# Design review: a minibinder against a subtilase family AB5 toxin binding subunit

The target is the binding subunit of a subtilase family AB5 toxin from Escherichia.

Target sequence: MKVWSALFLFMLVFTSPAKAEWTGDKTEGMYSEVMINKIHTGQFNSSPYFCLEAEQSEDKTIKACLLRNDSKWHPSFDTLYLQTMYFYTTGERIRLYYEPNVWSNEDFKKSLTSNALVGYSTCKEEACFGPRREKDK

Starting binder sequence: GEEVERRYKTYDPLFTDEDGNPYLIIMEFEIEDIGEYRDVYTYIYTYYFDADGNLTDSEYLSFDRRIKAR

Modelled complex:
């Protein structure tokens, strides 16, 4: 095999188009300036998951969960877990991105939520970094 | 002087990946509240195991950050 032939084939593999999910999907929402005040971890069908509850105000909360094996967000499980525990520990206000109606098991959504955790942005002086979503704060 | 409050928190979940292999994440936090600021020192150790429980890999990172606490 000639070196330049192998390099050319390698570059073609890396230039292949790919479809990717982005946290700007029209079905996603966000809550800005929330504090994570409750967490939960467990197993569902032998797959680990974690959940959080975040509060924007006393009357306005959001719950989100991430299941390791049953989500398009699966590749981010460890990163989002680390970020969740970090922000829970710091107590700082952040922006939370979520996708509604992802978890369909009736008992799971009744006990916890149907919202999938998608991502976070940091905030400073009521300004949060990151894209805005049509579904509100 | 200014009152200083120190706390330590550790989280150490043991997870199972898609192949059934365990991995352990250890997060250690040192939290120091000084006036309106919170200093957070973060240490993260990740250990990967095979199905027999043998250590196969590890990762480490640490960082610190000052946050306006309120």
């Amino acid at each position: 095999m000639k070196v330049w032939s192998a390099l050319f084939l390698f570059m073609l593999v890396f230039t292949s188009p790919a479809k990717a999910e982005w946290t700007g999907d029209k079905t996603e929402g966000m809550y800005s300036e929330v504090m994570i005040n409750k967490i939960h971890t467990g197993q569902f069908n032998s797959s680990p998951y974690f959940c959080l509850e975040a509060e924007q105000s006393e009357d306005k909360t959001i719950k989100a969960c991430l299941l390791r094996n049953d989500s398009k967000w699966h590749p981010s499980f460890d990163t989002l877990y680390l970020q969740t525990m970090y922000f829970y520990t710091t107590g700082e206000r952040i922006r939370l991105y979520y996708e509604p109606n992802v978890w369909s098991n009736e008992d799971f959504k009744k006990s916890l939520t149907s919202n999938a955790l998608v991502g976070y942005s940091t905030c400073k002086e009521e300004a949060c970094f990151g894209p805005r979503r049509e579904k509100d704060k | 002087g200014e009152e200083v409050e120190r706390r330590y928190k550790t989280y150490d979940p043991l997870f199972t990946d898609e192949d059934g292999n365990p991995y352990l994440i250890i997060m250690e936090f040192e939290i120091e509240d000084i006036g309106e600021y919170r200093d957070v020192y973060t240490y993260i150790y990740t250990y990967y195991f095979d199905a027999d429980g043998n250590l196969t890999d590890s990762e480490y990172l640490s960082f610190d950050r000052r946050i306006k606490a309120r």

All structures and binding effects described here are computed predictions, and none has been measured.

## 1. Met27Tyr + Arg65Tyr

For Met27Tyr + Arg65Tyr, the model expects binding to fall sharply from that of the parent, the best design so far and here the starting binder. The parent's Met27, on strand 2, rests against the target's helical Leu82 and Met85. Its Arg65, on strand 4, hydrogen-bonds to target Tyr86 and forms a salt bridge with Glu92. Rigid rings may fit poorly where flexible chains lay, but the variant has no reliable bound structure, and neither swap can be singled out.

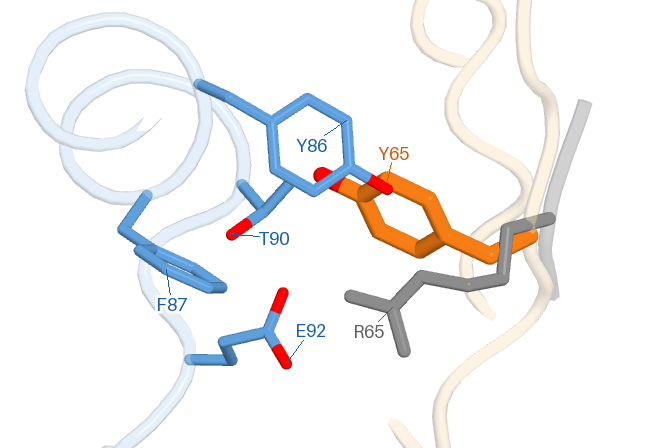
Arg65Tyr is shown on the parent's pose, with the old side chain gray, the new one orange and target Tyr86, Phe87, Thr90 and Glu92 blue. The close-ups each come from a single predicted structure, whose polar contacts are dashed; the text follows the consensus of the predictions, so the two can differ.

## 2. Ile34Glu

The predicted verdict on Ile34Glu is reduced binding. Binder Ile34, on strand 2, has no lasting contact with the target, yet the variant cannot be placed with confidence. Trading a strand-favoring hydrophobic residue for a charged one might unsettle the binder's sheet, but the contacts do not explain the loss.

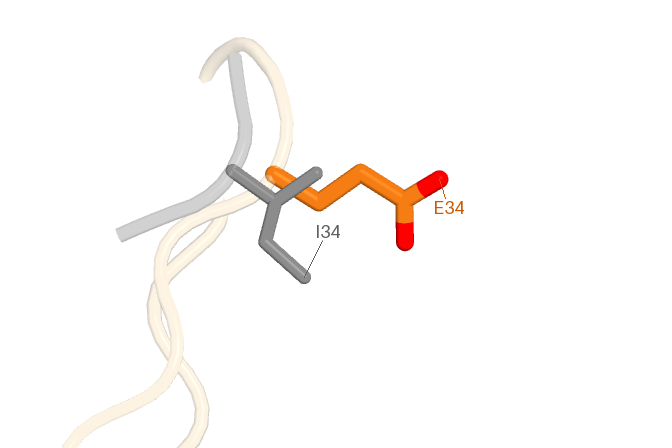
Ile34Glu is shown on the parent's pose, with no target residue near enough to draw.

## 3. Lys9Asn + Glu18Ile

Carrying Lys9Asn + Glu18Ile, the binder is predicted to attach far less firmly. In the parent, Lys9 on strand 1 grazes target Thr89, and Glu18 in a loop lies against target His74. Both swaps remove a charge, and the second puts a hydrophobic group in a probably exposed loop. No dependable complex emerges to show which matters more.

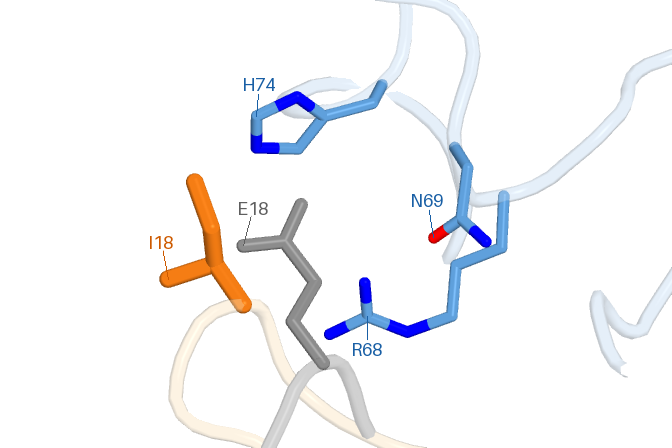
Glu18Ile appears with target Arg68, Asn69 and His74.

## 4. Tyr11Leu + Thr16Ser

Predicted affinity for Tyr11Leu + Thr16Ser shows a steep decline from the parent. On binder strand 1, Tyr11 sits against target Met85 and hydrogen-bonds to Thr89, while binder Thr16 only brushes target Arg68. Leucine offers neither the ring nor the hydroxyl, and serine favors a strand less than threonine does. Either could contribute, and the variant's placement is uncertain.

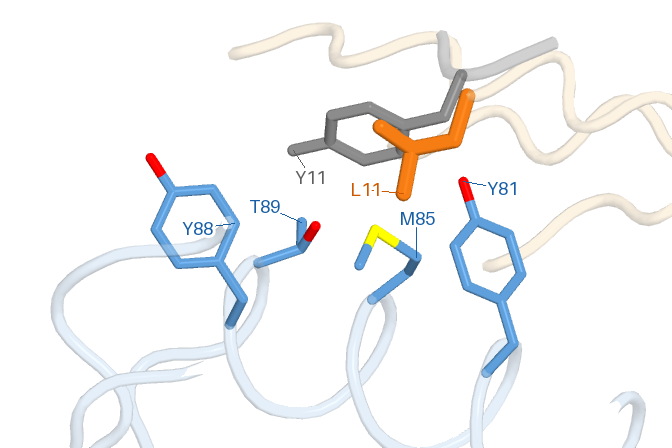
Tyr11Leu is drawn with target Tyr81, Met85, Tyr88 and Thr89.

## 5. Tyr11Trp + Phe63Ala

For Tyr11Trp + Phe63Ala, the model expects binding to drop a long way, and it finds no convincing way to seat the binder. Tryptophan brings a larger ring, without the hydroxyl, to the spot facing target Met85 and Thr89. Alanine removes the strand 4 ring that leans on target Tyr86. Crowding at one site and a gap at the other are both plausible.

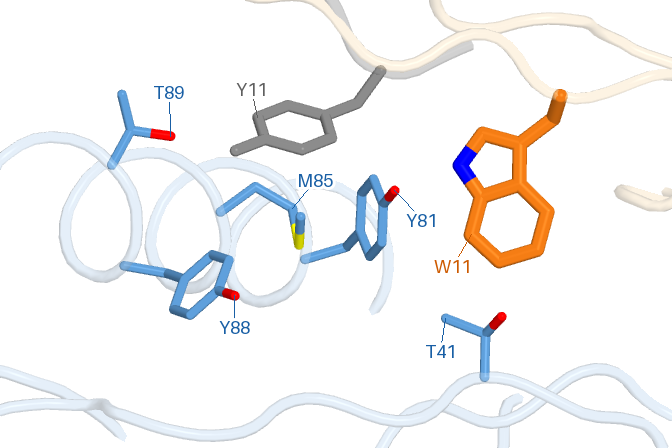
Tyr11Trp is overlaid on the parent's pose near target Tyr81, Met85, Tyr88 and Thr89.

## 6. Phe15Gln

The computed verdict on Phe15Gln is greatly reduced binding. Binder Phe15, on strand 1, nestles among target Pro48, Phe77 and Tyr81, and with glutamine there the binding arrangement becomes uncertain. This swap comes alone, so the loss belongs to position 15. A polar amide is probably a poor substitute for a ring on such a hydrophobic patch.

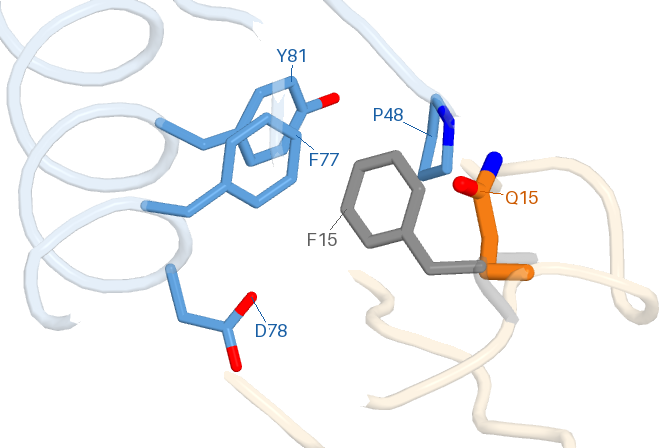
Phe15Gln is shown on the parent's pose with target Pro48, Phe77, Asp78 and Tyr81.

## 7. Tyr8Lys

Carrying Tyr8Lys, the binder is expected to attach more firmly. Neither tyrosine nor lysine at this strand 1 position keeps steady contact with the target, so direct contacts do not account for the gain. An indirect effect through the binder's surface charge or fold is possible. The swap is carried forward, and this design becomes the parent.

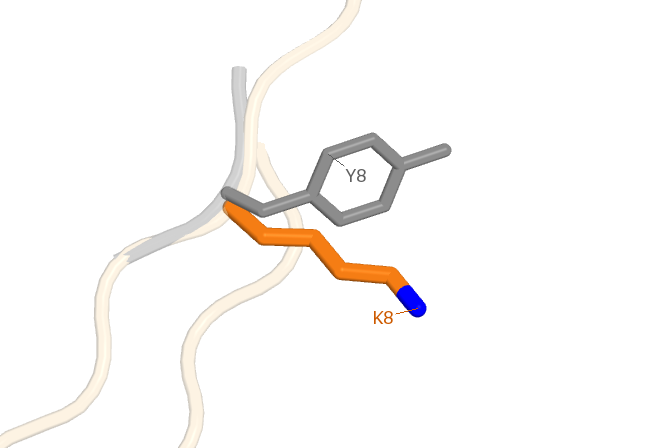
Tyr8Lys appears with no target residue close enough to draw.

## 8. Ile31Leu + Val40Ile

Modelled affinity for Ile31Leu + Val40Ile lies far below the parent's. Binder Ile31, on strand 2, meets target Thr89, and binder Val40, on strand 3, meets target Thr90. Both swaps stay hydrophobic, but one moves a branch point and the other adds a carbon. The fit over these threonines may be sensitive to shape, though there is no trustworthy structure of the variant to confirm it.

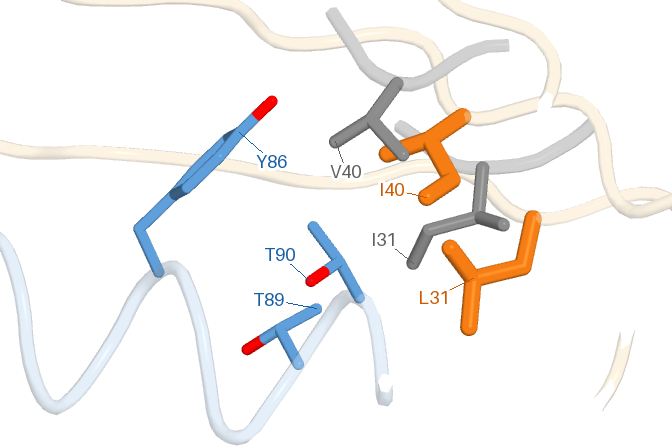
Ile31Leu + Val40Ile is drawn with target Tyr86, Thr89 and Thr90.

## 9. Arg38Ser + Arg65Tyr

For Arg38Ser + Arg65Tyr, the model expects binding to fall heavily. Binder Arg38, on strand 3, lies along target Thr90 and hydrogen-bonds to its backbone, which serine is probably too short to reach. Tyrosine at binder position 65 exchanges the charged partner of target Glu92 for a bulky ring. The variant has no clear bound position, and the two effects cannot be separated.

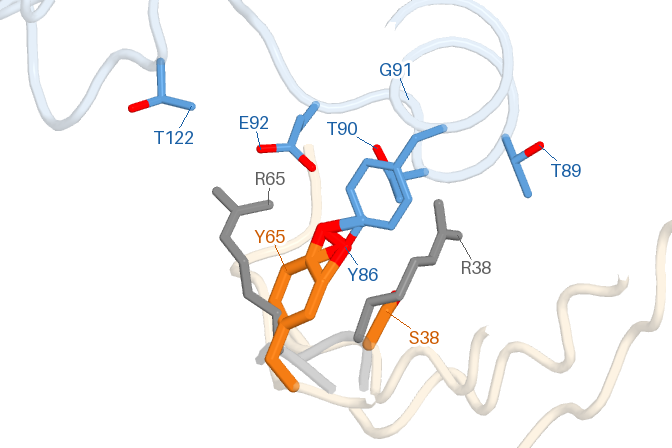
Arg38Ser + Arg65Tyr appears with target Tyr86, Thr89, Thr90, Gly91 and Glu92.

## 10. Lys9Tyr

The predicted verdict on Lys9Tyr is much weaker binding. Where the binder's lysine only skims target Thr89, tyrosine presses against it. Binder Tyr11 also gains a hydrogen bond to that threonine, a bond seen in the starting design but absent from this parent. These added contacts leave the loss unexplained, and they show that a fuller-looking interface need not be a better one.

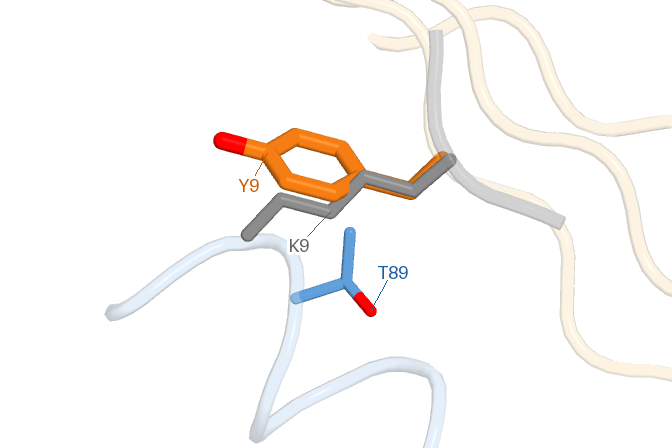
Lys9Tyr is shown beside target Thr89.

## 11. Tyr11Trp + Arg65Thr

Carrying Tyr11Trp + Arg65Thr, the binder is predicted to hold the target far less firmly. The parent's Tyr11 rests on target Met85, and its Arg65 links target Tyr86 and Glu92; the variant's contacts cannot be assigned reliably. As in design 5, tryptophan may be too large for its site, but a second swap again clouds the inference.

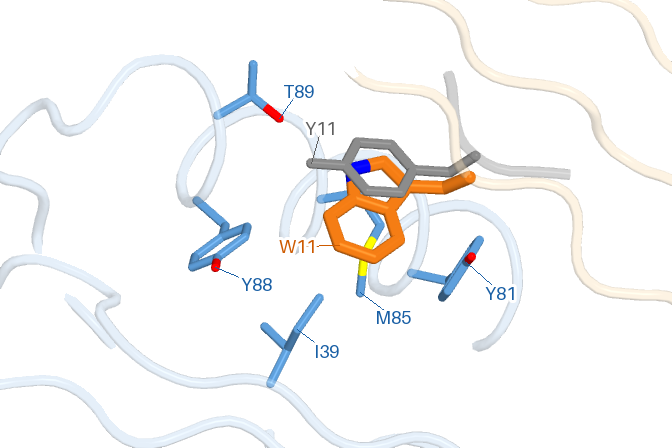
Tyr11Trp is drawn with target Ile39, Tyr81, Met85, Tyr88 and Thr89.

## 12. Arg38Val + Ile44Ala

Computed affinity for Arg38Val + Ile44Ala shows a large decline from the parent. Binder Val38 loses both the packing and the backbone hydrogen bond at target Thr90. Further along strand 3, Ile44 has no steady contact in this parent, and alanine just reaches target Leu82. Binder Tyr11 gains packing with target Tyr88 and a hydrogen bond to Thr89, without making up the difference. The lost arginine is a reasonable suspect, though alanine could also weaken the sheet.

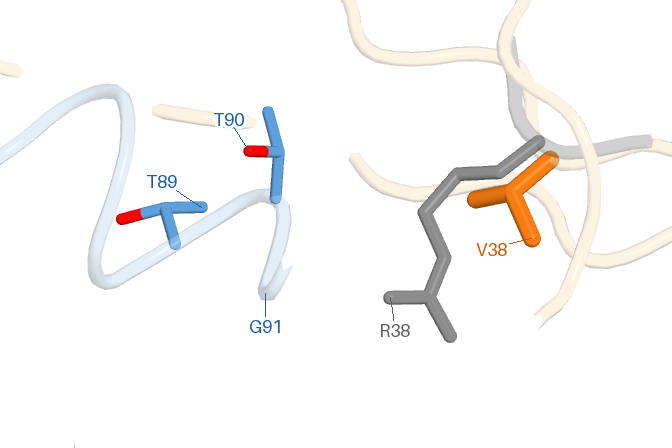
Arg38Val appears with target Thr89, Thr90 and Gly91.

## 13. Tyr11Val

For Tyr11Val, the model expects binding to fall steeply. The binder shifts, and its residue 11 leaves target Met85 for Gln43. Binder Leu14 now meets target Pro48 and Phe77 and makes a backbone hydrogen bond to Arg68. Meanwhile binder Pro13, Phe15 and Tyr23 lose their packing with target Tyr81, Pro48 and Asp78, respectively. This lone swap suggests that tyrosine helps hold the sheet in register on the target helix, a job for which valine seems too short.

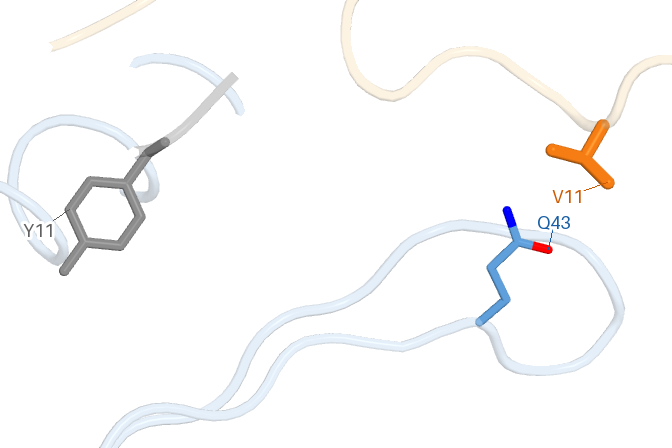
Tyr11Val is shown with target Gln43, the old binder laid onto the new pose.

## 14. Glu18Gln + Arg38Lys

The modelled verdict on Glu18Gln + Arg38Lys is greatly reduced binding, with no well-defined complex. The parent's Glu18 makes only glancing contact with target Arg68, Asn69 and His74, and glutamine removes its charge. Lysine keeps the charge of binder Arg38 but lacks its flat guanidinium group. Charge alone may not secure the bond to the backbone of target Thr90, although the loop swap could also be responsible.

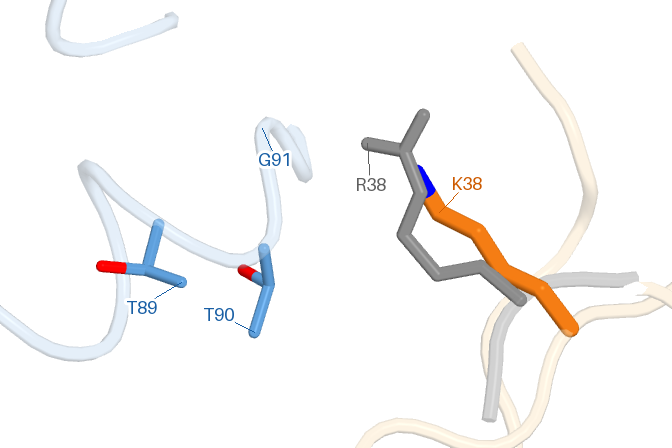
Arg38Lys is overlaid on the parent's pose with target Thr89, Thr90 and Gly91.

## 15. Lys9Arg + Glu18Arg

Carrying Lys9Arg + Glu18Arg, the binder is expected to attach less firmly. Binder residue 9 goes from skimming target Thr89 to lying against Tyr88. Binder Arg18 keeps no steady contact, perhaps because target Arg68 repels it. The binder's Phe15 trades target Pro48 and Phe77 for Asp78 and Leu82, and its Tyr23 stops packing against target Asp78. These changes do not reveal which swap is costly.

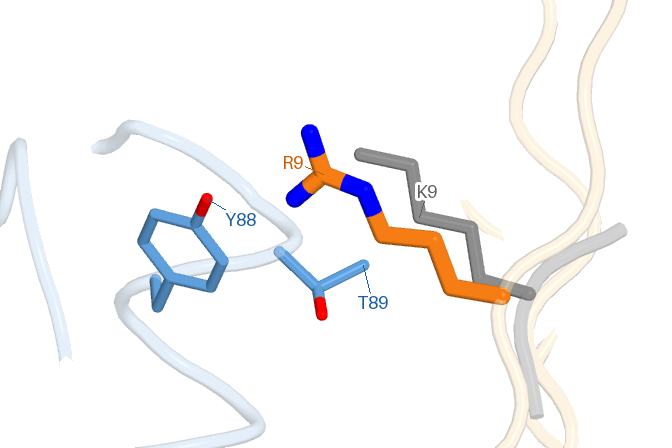
Lys9Arg is drawn with target Tyr88 and Thr89.

## 16. Phe15Leu + Ile25Leu

Predicted affinity for Phe15Leu + Ile25Leu falls far short of the parent's. Binder Leu15 gives up the ring's contacts with target Pro48, Phe77 and Tyr81 and merely grazes Asp78. On binder strand 2, Ile25 lightly touches target Asp78 and Leu82, and leucine keeps only the latter. Binder Thr16 gains a hydrogen bond to target Arg68, and binder Arg65 settles against target Tyr86. Read with design 6, this suggests that position 15 needs a ring as well as hydrophobicity, though Ile25Leu may share the cost.

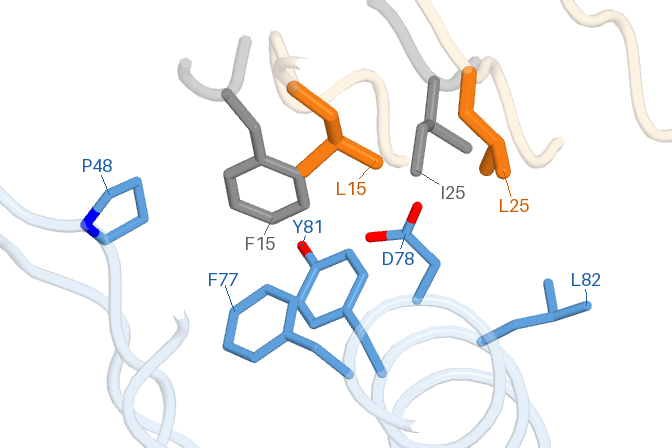
Phe15Leu + Ile25Leu appears with target Pro48, Phe77, Asp78, Tyr81 and Leu82.

## 17. Pro13Leu + Ile25Val

For Pro13Leu + Ile25Val, the model expects binding to rise. Binder Pro13, on strand 1, lies against target Tyr81, whereas leucine lightly touches Leu82 and Met85. Binder Val25, though smaller than isoleucine, packs properly against target Leu82. Binder Lys9 and Tyr11 both close onto target Thr89, the tyrosine adding a hydrogen bond. The binder's Phe15 leaves target Pro48 and Phe77, and its Tyr23 loses packing with target Asp78.

Removing proline may give a more regular strand, and valine may let the sheet sit closer, but neither swap is tested alone. Both are carried forward into the new parent.

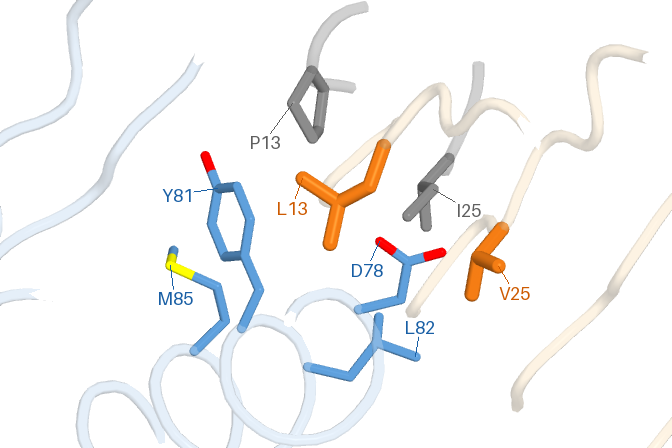
Pro13Leu + Ile25Val is shown with target Asp78, Tyr81, Leu82 and Met85.

## 18. Tyr11Phe + Phe29Leu

The computed verdict on Tyr11Phe + Phe29Leu is reduced binding. Binder Phe11 still covers target Met85 and Thr89 but cannot hydrogen-bond to the threonine. On strand 2, binder Leu29 keeps the phenylalanine's partners, target Tyr86 and Thr89. Binder Tyr23, Met27 and Ile31 gain packing with target Asp78, Met85 and Thr89, respectively, while binder Phe15 loses target Leu82. The missing hydroxyl, the missing ring at position 29, or both may explain the decline.

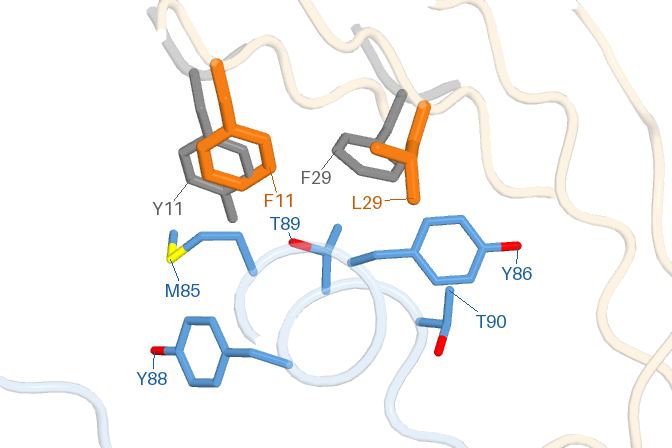
Tyr11Phe + Phe29Leu is drawn with target Met85, Tyr86, Tyr88, Thr89 and Thr90.

## 19. Arg65Asn

Carrying Arg65Asn, the binder is predicted to attach about as firmly as the parent. Arginine's hydrogen bond to target Tyr86 and salt bridge with Glu92 give way to faint contacts, and binder Lys9 no longer packs against target Thr89. These polar bonds appear to add little, perhaps because water competes for them. Their loss alone is therefore unlikely to explain designs 1, 9 and 11. The parent is kept.

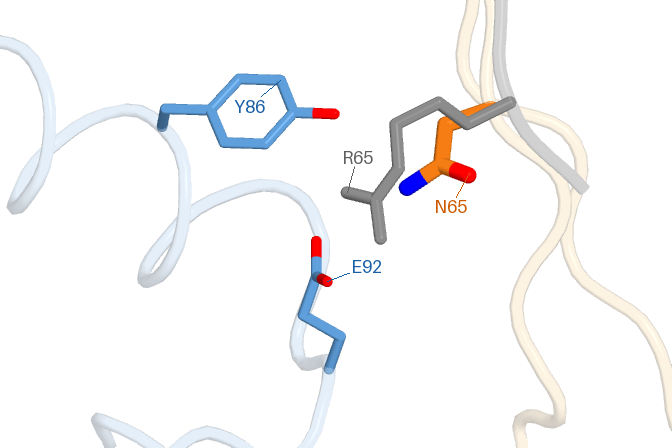
Arg65Asn appears with target Tyr86 and Glu92.

## The resulting binder and what this target wants

The best binder is design 17, carrying Tyr8Lys + Pro13Leu + Ile25Val. Its predicted binding is far better than the starting binder's, and its interface is modelled with confidence.

Final binder sequence: GEEVERRKKTYDLLFTDEDGNPYLVIMEFEIEDIGEYRDVYTYIYTYYFDADGNLTDSEYLSFDRRIKAR

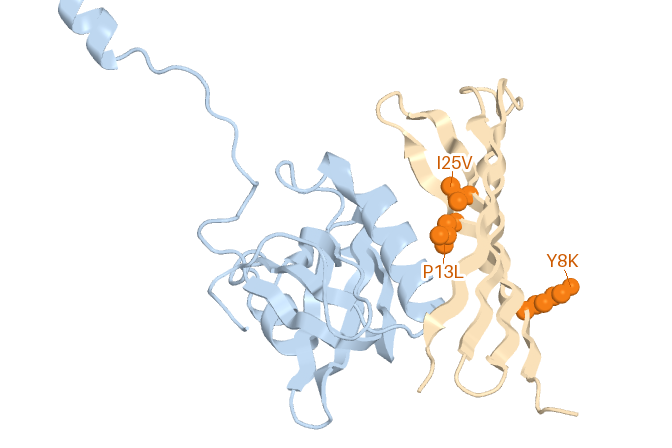
The whole final complex shows the target in pale blue and the binder in pale orange, with Tyr8Lys, Pro13Leu and Ile25Val as orange spheres.

The predictions favor a largely hydrophobic sheet laid over the target's helical stretch from Asp78 to Thr90. The clearest needs are two aromatic binder residues: Tyr11, against target Met85 and Thr89, and Phe15, against target Asp78, Tyr81 and Leu82. Binder Val25, Met27, Phe29, Thr42 and Phe63 together cover target Leu82, Tyr86 and Thr89, while binder Val40 and Ile67 cover target Thr90.

Around this core, binder Thr16 makes a backbone hydrogen bond with target Arg68, binder Tyr23 bonds to target Asp78, and binder Arg38 reaches the backbone of target Thr90. Arginine seems preferred at position 38, although it is only ever replaced alongside another swap. Binder Arg65 tolerates asparagine despite losing its salt bridge.

On the binder, the predictions favor keeping Lys8 and the Leu13 and Val25 pair. Single swaps argue against valine at 11, glutamine at 15, tyrosine at 9 and glutamate at 34. Paired swaps argue more tentatively against tryptophan at 11, leucine at 15, tyrosine at 65 and reshaping the branched side chains at 31 and 40.